# Designing a minibinder against a tyrosine-bearing helix

A tyrosine juts from the first helix of UPF0102 protein MBAV_006537, from Magnetobacterium, with a tryptophan one turn away and small greasy residues and lysines nearby. That surface is the target site for a 63-residue helical minibinder. Every structure and every verdict on binding here comes from computation, with no experimental measurement behind it.

Target sequence: MVKRLLIGKYGEWVAMGYLKDLGYMIVERNYKNEAGEIDIIARDGQTVVFVEVKTRRSDTFGQPVEAITYRKRKKILNTALLYMQGLTPEPPARFDVISVKLTDNNSSTGYKKTLRHIKDAFEL

Starting binder: VPREPTEEQLEALLRLADGGPDQVLREMAVELRRKYRAKIAAGSPYSEHREFLALAEGYLARQ

In the starting model, the binder's first helix lies across the target's Leu6, Ile7, Tyr10 and Trp13, and its third helix meets the target's Val2 and Leu6. Each candidate is made from, and compared with, the best design so far, called the parent sequence.

## 1. What does E48R do in the third helix?

E48R is predicted to weaken binding. The binder's Glu48 only grazes the target's Leu5 and Lys9, yet with arginine there the complex cannot be modelled reliably. Bringing a positive charge toward Lys9 may be the trouble.

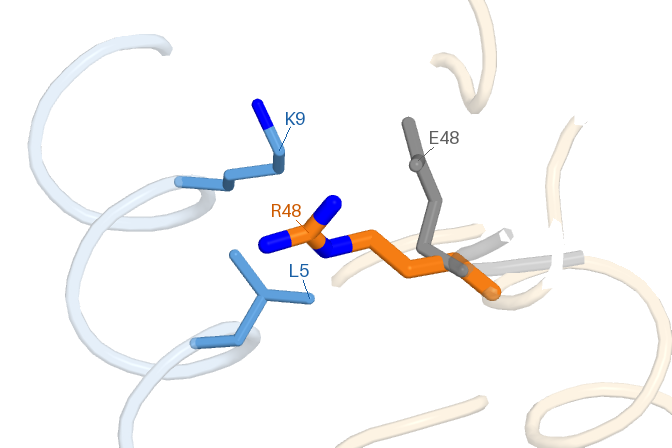
E48R near the target's Leu5 and Lys9, with the old side chain gray, the new one orange and target residues blue. Here and below, any dashes link polar atoms that lie close in one sampled model; the text counts only contacts that most of the models share.

## 2. How does the all-acidic set E7D/S44E/E48D fare?

This candidate ranks lower, and its placement on the target is uncertain. In the parent sequence, Glu7 rests against the target's Tyr10 and Trp13, Glu48 brushes Leu5 and Lys9, and loop residue Ser44 has no lasting contact. Aspartate is one carbon shorter than glutamate and may lack the reach, but no single mutation can be blamed.

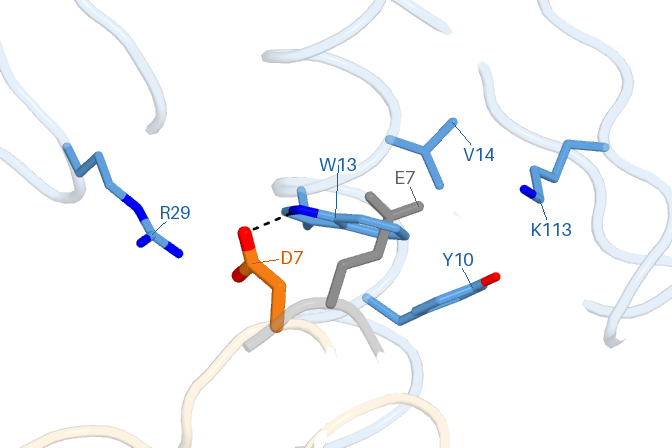
E7D with the target's Tyr10, Trp13, Arg29 and Lys113.

## 3. Can methionine stand in for a ring with F52M?

With F52M, predicted affinity falls. Phe52, in the binder's third helix, presses against the target's Val2 and Leu6, whereas the methionine version finds no dependable binding position. Methionine is also hydrophobic, but its flexible chain probably covers this patch less well than a broad, rigid ring.

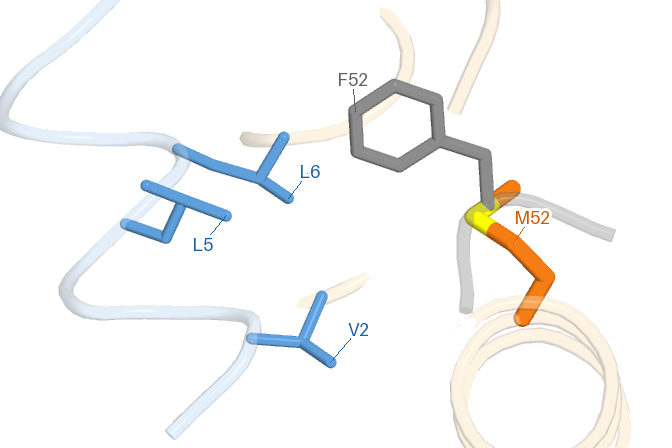
F52M beside the target's Val2, Leu5 and Leu6.

## 4. Does swapping isomers with L13I matter?

L13I is expected to be a weaker binder. Leu13, in the binder's first helix, touches the target's Leu6, and the model loses confidence in the complex once it becomes isoleucine. Isoleucine branches closer to the backbone, a shape that may fit this spot poorly.

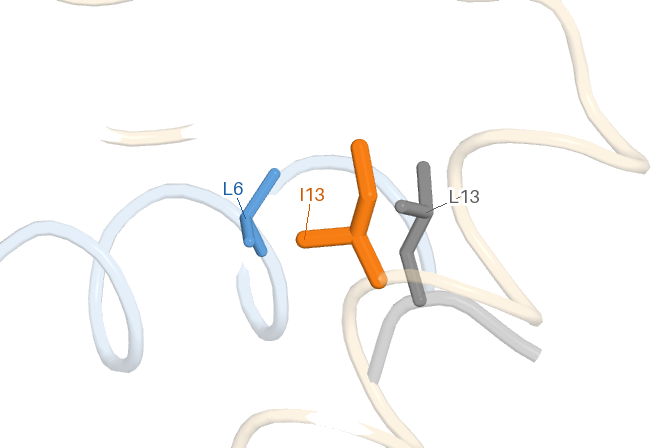
L13I next to the target's Leu6.

## 5. What happens one residue along, with L14S?

L14S is predicted to be harmful. The binder's Leu14 nestles among the target's Leu6, Ile7 and Tyr111, and no convincing complex emerges with serine. A small polar side chain would presumably leave that greasy hollow unfilled.

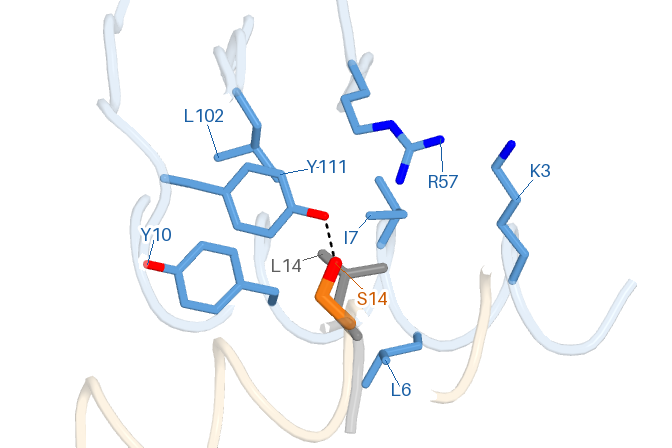
L14S among target residues including Leu6, Ile7, Tyr10 and Tyr111.

## 6. What comes of E11I/L14I/P21Y?

Predicted affinity rises, and this candidate becomes the parent sequence. Ile11 gives up the hydrogen bond that Glu11 made to the target's Tyr10, along with its contact with Tyr111, but still lies against Tyr10 and Gly110. Ile14 keeps leucine's partners and also reaches Tyr10. Loop position 21 stays off the target.

Elsewhere, the binder's Glu7 now hydrogen-bonds to Tyr10, Glu48 forms a salt bridge with Lys9, and Glu4 touches Arg29, while Arg15 and Asp18 lose their hydrogen bonds to Tyr111. More hydrophobic cover around Tyr10 is a plausible benefit, though the three mutations cannot be judged separately.

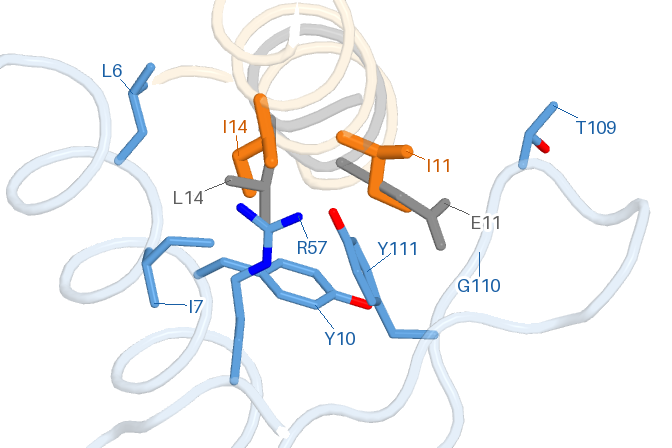
L14I and E11I with target residues including Leu6, Ile7, Tyr10, Gly110 and Tyr111.

## 7. How does a loop proline, L25P, play out?

L25P is predicted to strengthen binding and is carried forward. Neither leucine nor proline makes steady contact with the target here. The binder's Asp18 settles against the target's Lys3, while Glu4 and Leu10 lose their contacts with Lys9. These shifts do not explain the gain, though proline may stiffen the loop.

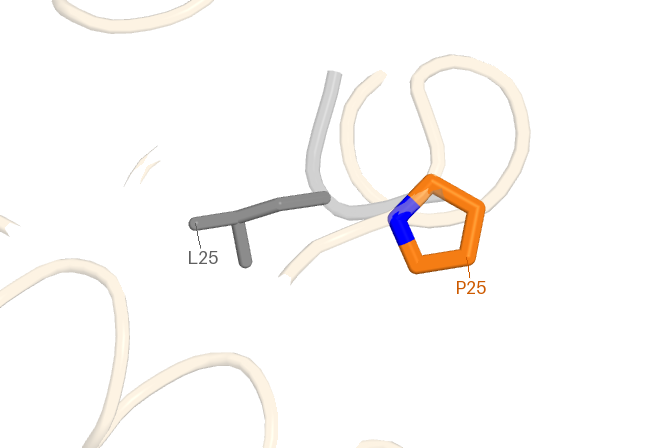
L25P, with no target residue close enough to draw.

## 8. And a proline in the first helix, D18P?

D18P ranks far lower. The binder's Asp18 forms salt bridges with the target's Lys3 and Arg57, and without it the binder has no well-defined position. Proline removes the negative charge and can also distort a helix, so both effects may contribute.

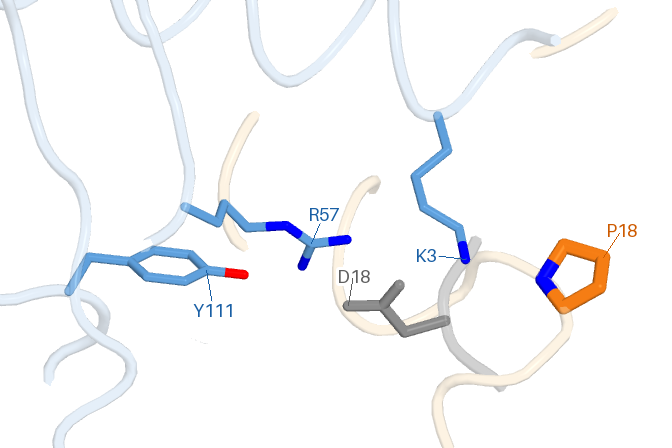
D18P laid onto the earlier design's pose, with the target's Lys3, Arg57 and Tyr111.

## 9. What does a different ring bring in F52H?

Predicted affinity falls sharply with F52H. In the current parent sequence, Phe52 spans the target's Val2, Leu5, Leu6 and Lys9, but histidine holds on to Leu6 alone. Taken with the methionine result, this suggests that the patch needs a ring that is both large and nonpolar.

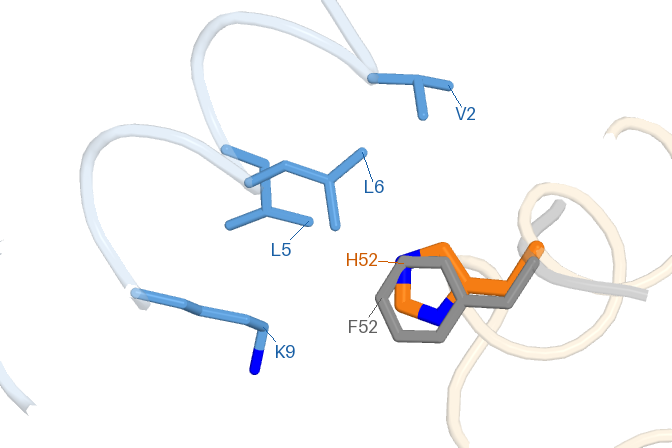
F52H with the target's Val2, Leu5, Leu6 and Lys9.

## 10. Where does E7N/I14V land?

E7N/I14V is expected to be a much weaker binder, and the model cannot place it with confidence. The binder's Glu7 hydrogen-bonds to the target's Tyr10, leans on Trp13 and pairs with Lys113, a salt bridge that neutral asparagine cannot make. Valine offers less bulk than Ile14 to the hollow of Leu6, Ile7, Tyr10 and Tyr111. Either loss could matter.

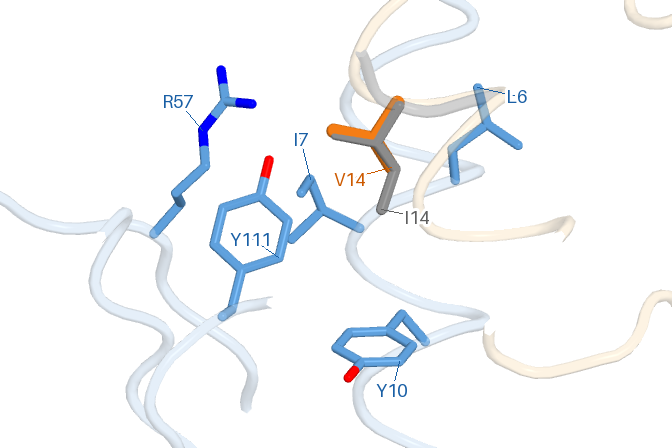
I14V with the target's Leu6, Ile7, Tyr10, Arg57 and Tyr111.

## 11. What is the effect of L60F near the binder's end?

L60F is predicted to be helpful and joins the parent sequence. Position 60, in the third helix, has no stable target contact before or after. However, the binder's Leu10 regains the target's Lys9, Ile11 reaches Tyr111, and Gln23 hydrogen-bonds to Asn106. The larger side chain may act indirectly by adjusting how the binder's helices sit.

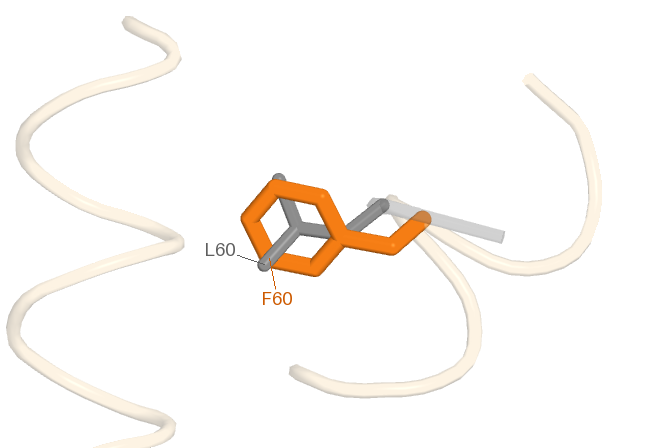
L60F, with no target residue within drawing range.

## 12. How does the binder respond to I11Q/D18Y/E51F?

The candidate ranks lower, and it docks in a different pose. Ile11 lay against the target's Tyr10, Gly110 and Tyr111, whereas Gln11 just skims Val2. Tyr18 trades the salt bridges to Lys3 and Arg57 for contact with Leu5 and Lys9, including a hydrogen bond to the Leu5 backbone. Position 51 moves from Val2 to Lys9, Tyr10 and Trp13. The new aromatic contacts apparently do not repay the loss of the original arrangement.

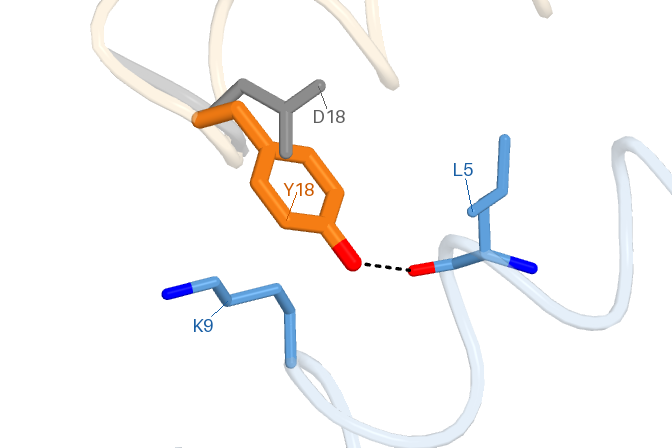
D18Y with the target's Leu5 and Lys9, the old binder laid onto the new pose.

## 13. Does I40V/G58A shift anything?

I40V/G58A is predicted to be harmless, but it brings no gain and is not kept. These positions, in the second and third helices, stay clear of the target. The binder's Ile11 slips off the target's Tyr111, and Gln23 loses its hydrogen bond to Asn106, so those contacts seem dispensable.

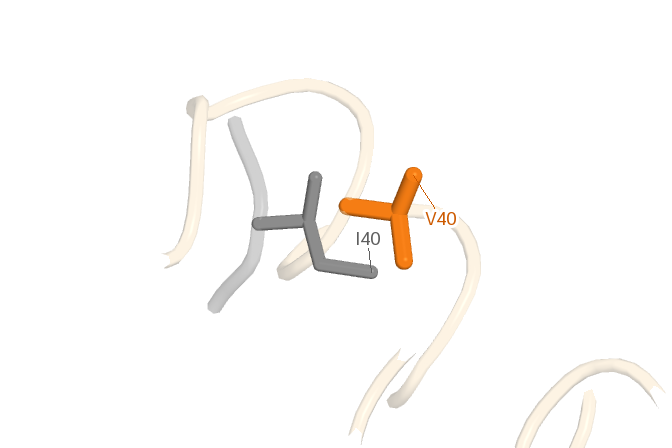
I40V, with no target residue near enough to show.

## 14. What about G20N in the loop?

Predicted affinity is essentially unchanged by G20N, and the parent sequence stands. Neither glycine nor asparagine engages the target consistently from this position, so the added amide has no evident partner there.

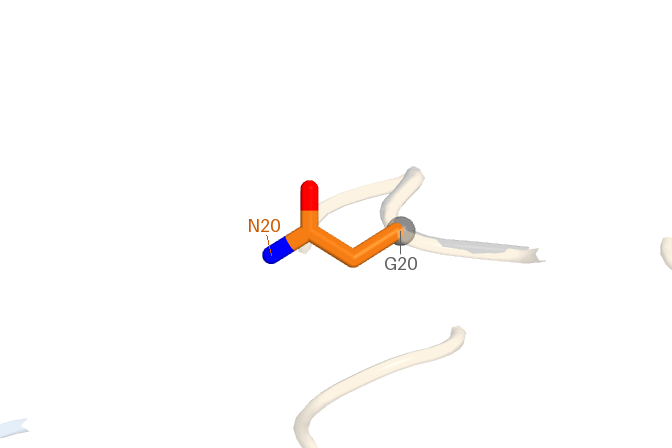
G20N, with no target residue close enough to appear.

## 15. Does the extra carbon of D18E count?

D18E is predicted to weaken binding. Asp18 pairs with both Lys3 and Arg57 of the target. Glutamate keeps the Arg57 salt bridge but merely rests against Lys3, and its charge comes close to the target's acidic Asp104. The longer side chain appears to put the same charge in a less suitable place.

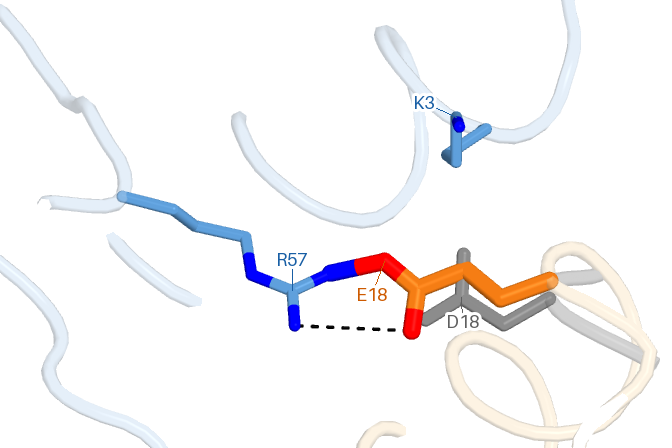
D18E with the target's Lys3 and Arg57.

## 16. What follows from E7A/L10E/R15S?

This candidate ranks much lower, with no trustworthy model of the complex. Alanine cannot make Glu7's polar links to the target's Tyr10 and Lys113. Glutamate puts a charge where Leu10 lay against Lys9, Tyr10 and Trp13. Serine lacks the charge and reach that let Arg15 pair with Asp104 and hydrogen-bond to the Ser107 backbone. Each is a plausible cost, but their shares are unknown.

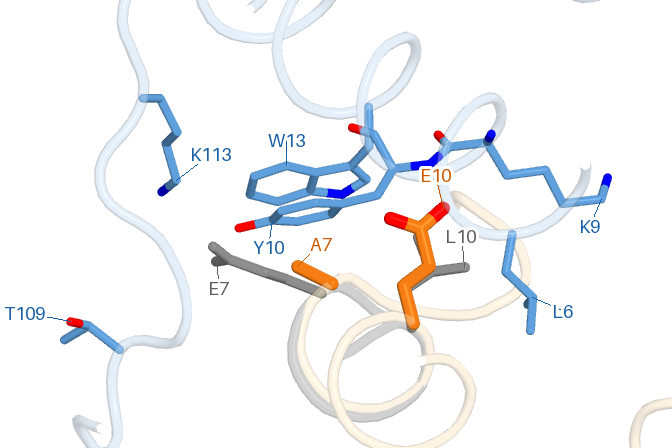
L10E and E7A laid onto the earlier design's pose, with target residues including Lys9, Tyr10, Trp13 and Lys113.

## 17. What does K39F/A42S do in the second helix?

K39F/A42S is expected to be a stronger binder, and it takes over as the parent sequence. Neither position touches the target steadily, before or after, so the contacts offer no explanation. An effect on the binder's own fold is possible, from either mutation or both.

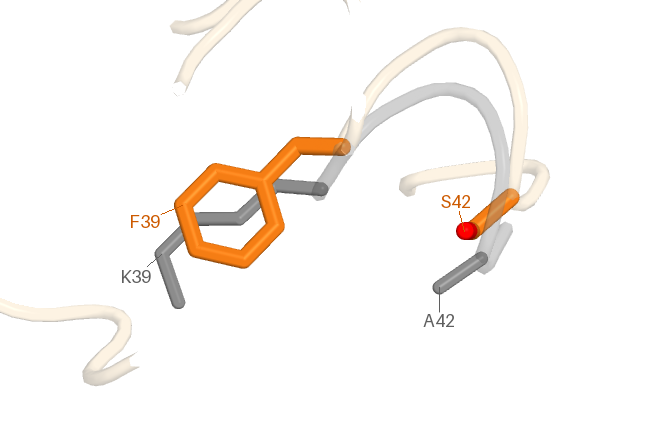
K39F and A42S, with no target residue close enough to draw.

## 18. How does E7D/L10F/G20A compare?

Predicted affinity falls with E7D/L10F/G20A. Asp7 keeps glutamate's links to the target's Tyr10 and Lys113 but no longer reaches Trp13. Phe10 meets the same Lys9, Tyr10 and Trp13 as leucine did, and Ala20 stays off the target. Meanwhile, the binder's Ile11 loses Tyr10, Ile14 loses Leu6, and Glu48 shifts from Leu5 to Lys9. The bulkier ring may nudge the helix out of place, though the shorter acid could be responsible too.

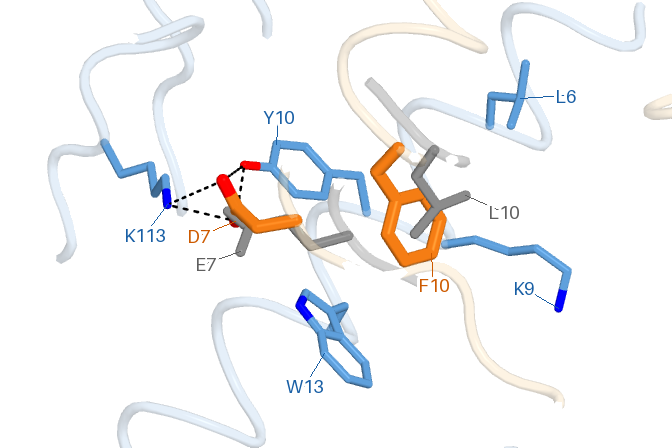
L10F and E7D with the target's Leu6, Lys9, Tyr10, Trp13 and Lys113.

## 19. What does a smaller side chain do in L55V?

L55V ranks about level with the parent sequence and is not adopted. Valine, like leucine, touches the target's Val2 from the third helix. The binder's Ala17 loses contact with Lys3, and Glu48 with Leu5, at little apparent cost. This edge of the interface seems to tolerate less bulk.

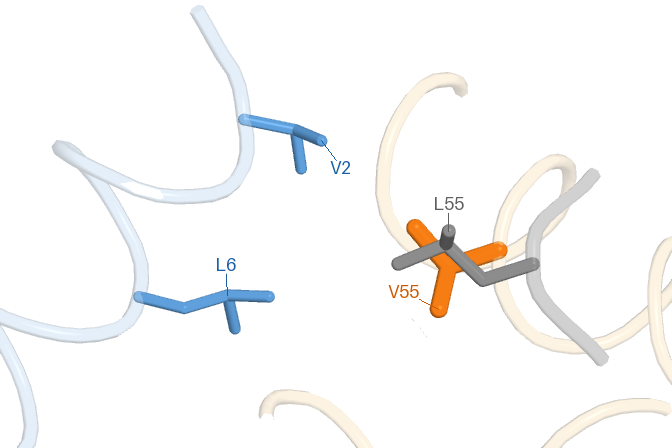
L55V beside the target's Val2 and Leu6.

## What does this target want from a binder?

The best design is candidate 17, which carries E11I/L14I/P21Y/L25P/K39F/A42S/L60F. It ranks far above the starting binder, and its interface is predicted with confidence.

Final binder: VPREPTEEQLIALIRLADGGYDQVPREMAVELRRKYRAFIASGSPYSEHREFLALAEGYFARQ

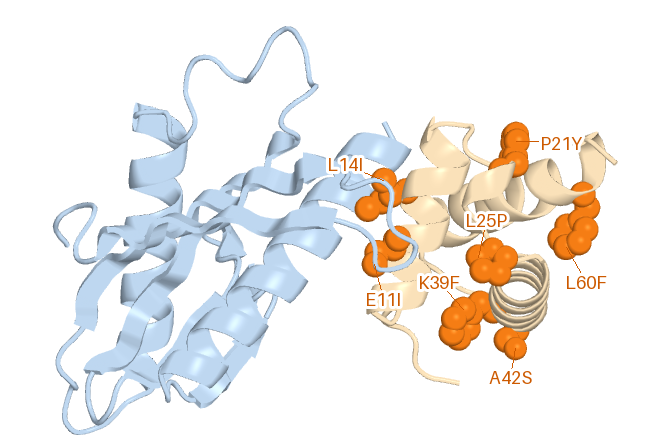
The final complex, with the target pale blue, the binder pale orange and side chains that differ from the start as orange spheres.

The predictions favor a hydrophobic face on the binder's first helix. Leu10 lies against the target's Lys9, Tyr10 and Trp13, Ile11 covers Tyr10 and Gly110, Leu13 meets Leu6, and Ile14 fills the hollow between Leu6, Ile7, Tyr10 and Tyr111. From the third helix, the large nonpolar ring of Phe52 covers Val2, Leu5, Leu6 and Lys9, with Leu55 at a more forgiving edge.

Around that core, the models favor complementary charges of the right length. The binder's short Asp18 pairs with the target's Lys3 and Arg57, while the longer Glu7 links Tyr10 and Lys113 and still reaches Trp13. Glu4 pairs with Lys9 and Arg15 with Asp104, although Glu4 is never mutated, and Glu7 and Arg15 change only alongside other positions.

The predictions argue against serine at 14, isoleucine at 13, methionine or histidine at 52, proline or glutamate at 18, and arginine at 48 near the target's Lys9. They also favor looking beyond the contact surface, since L25P, L60F and K39F/A42S each raise predicted affinity without steadily touching the target.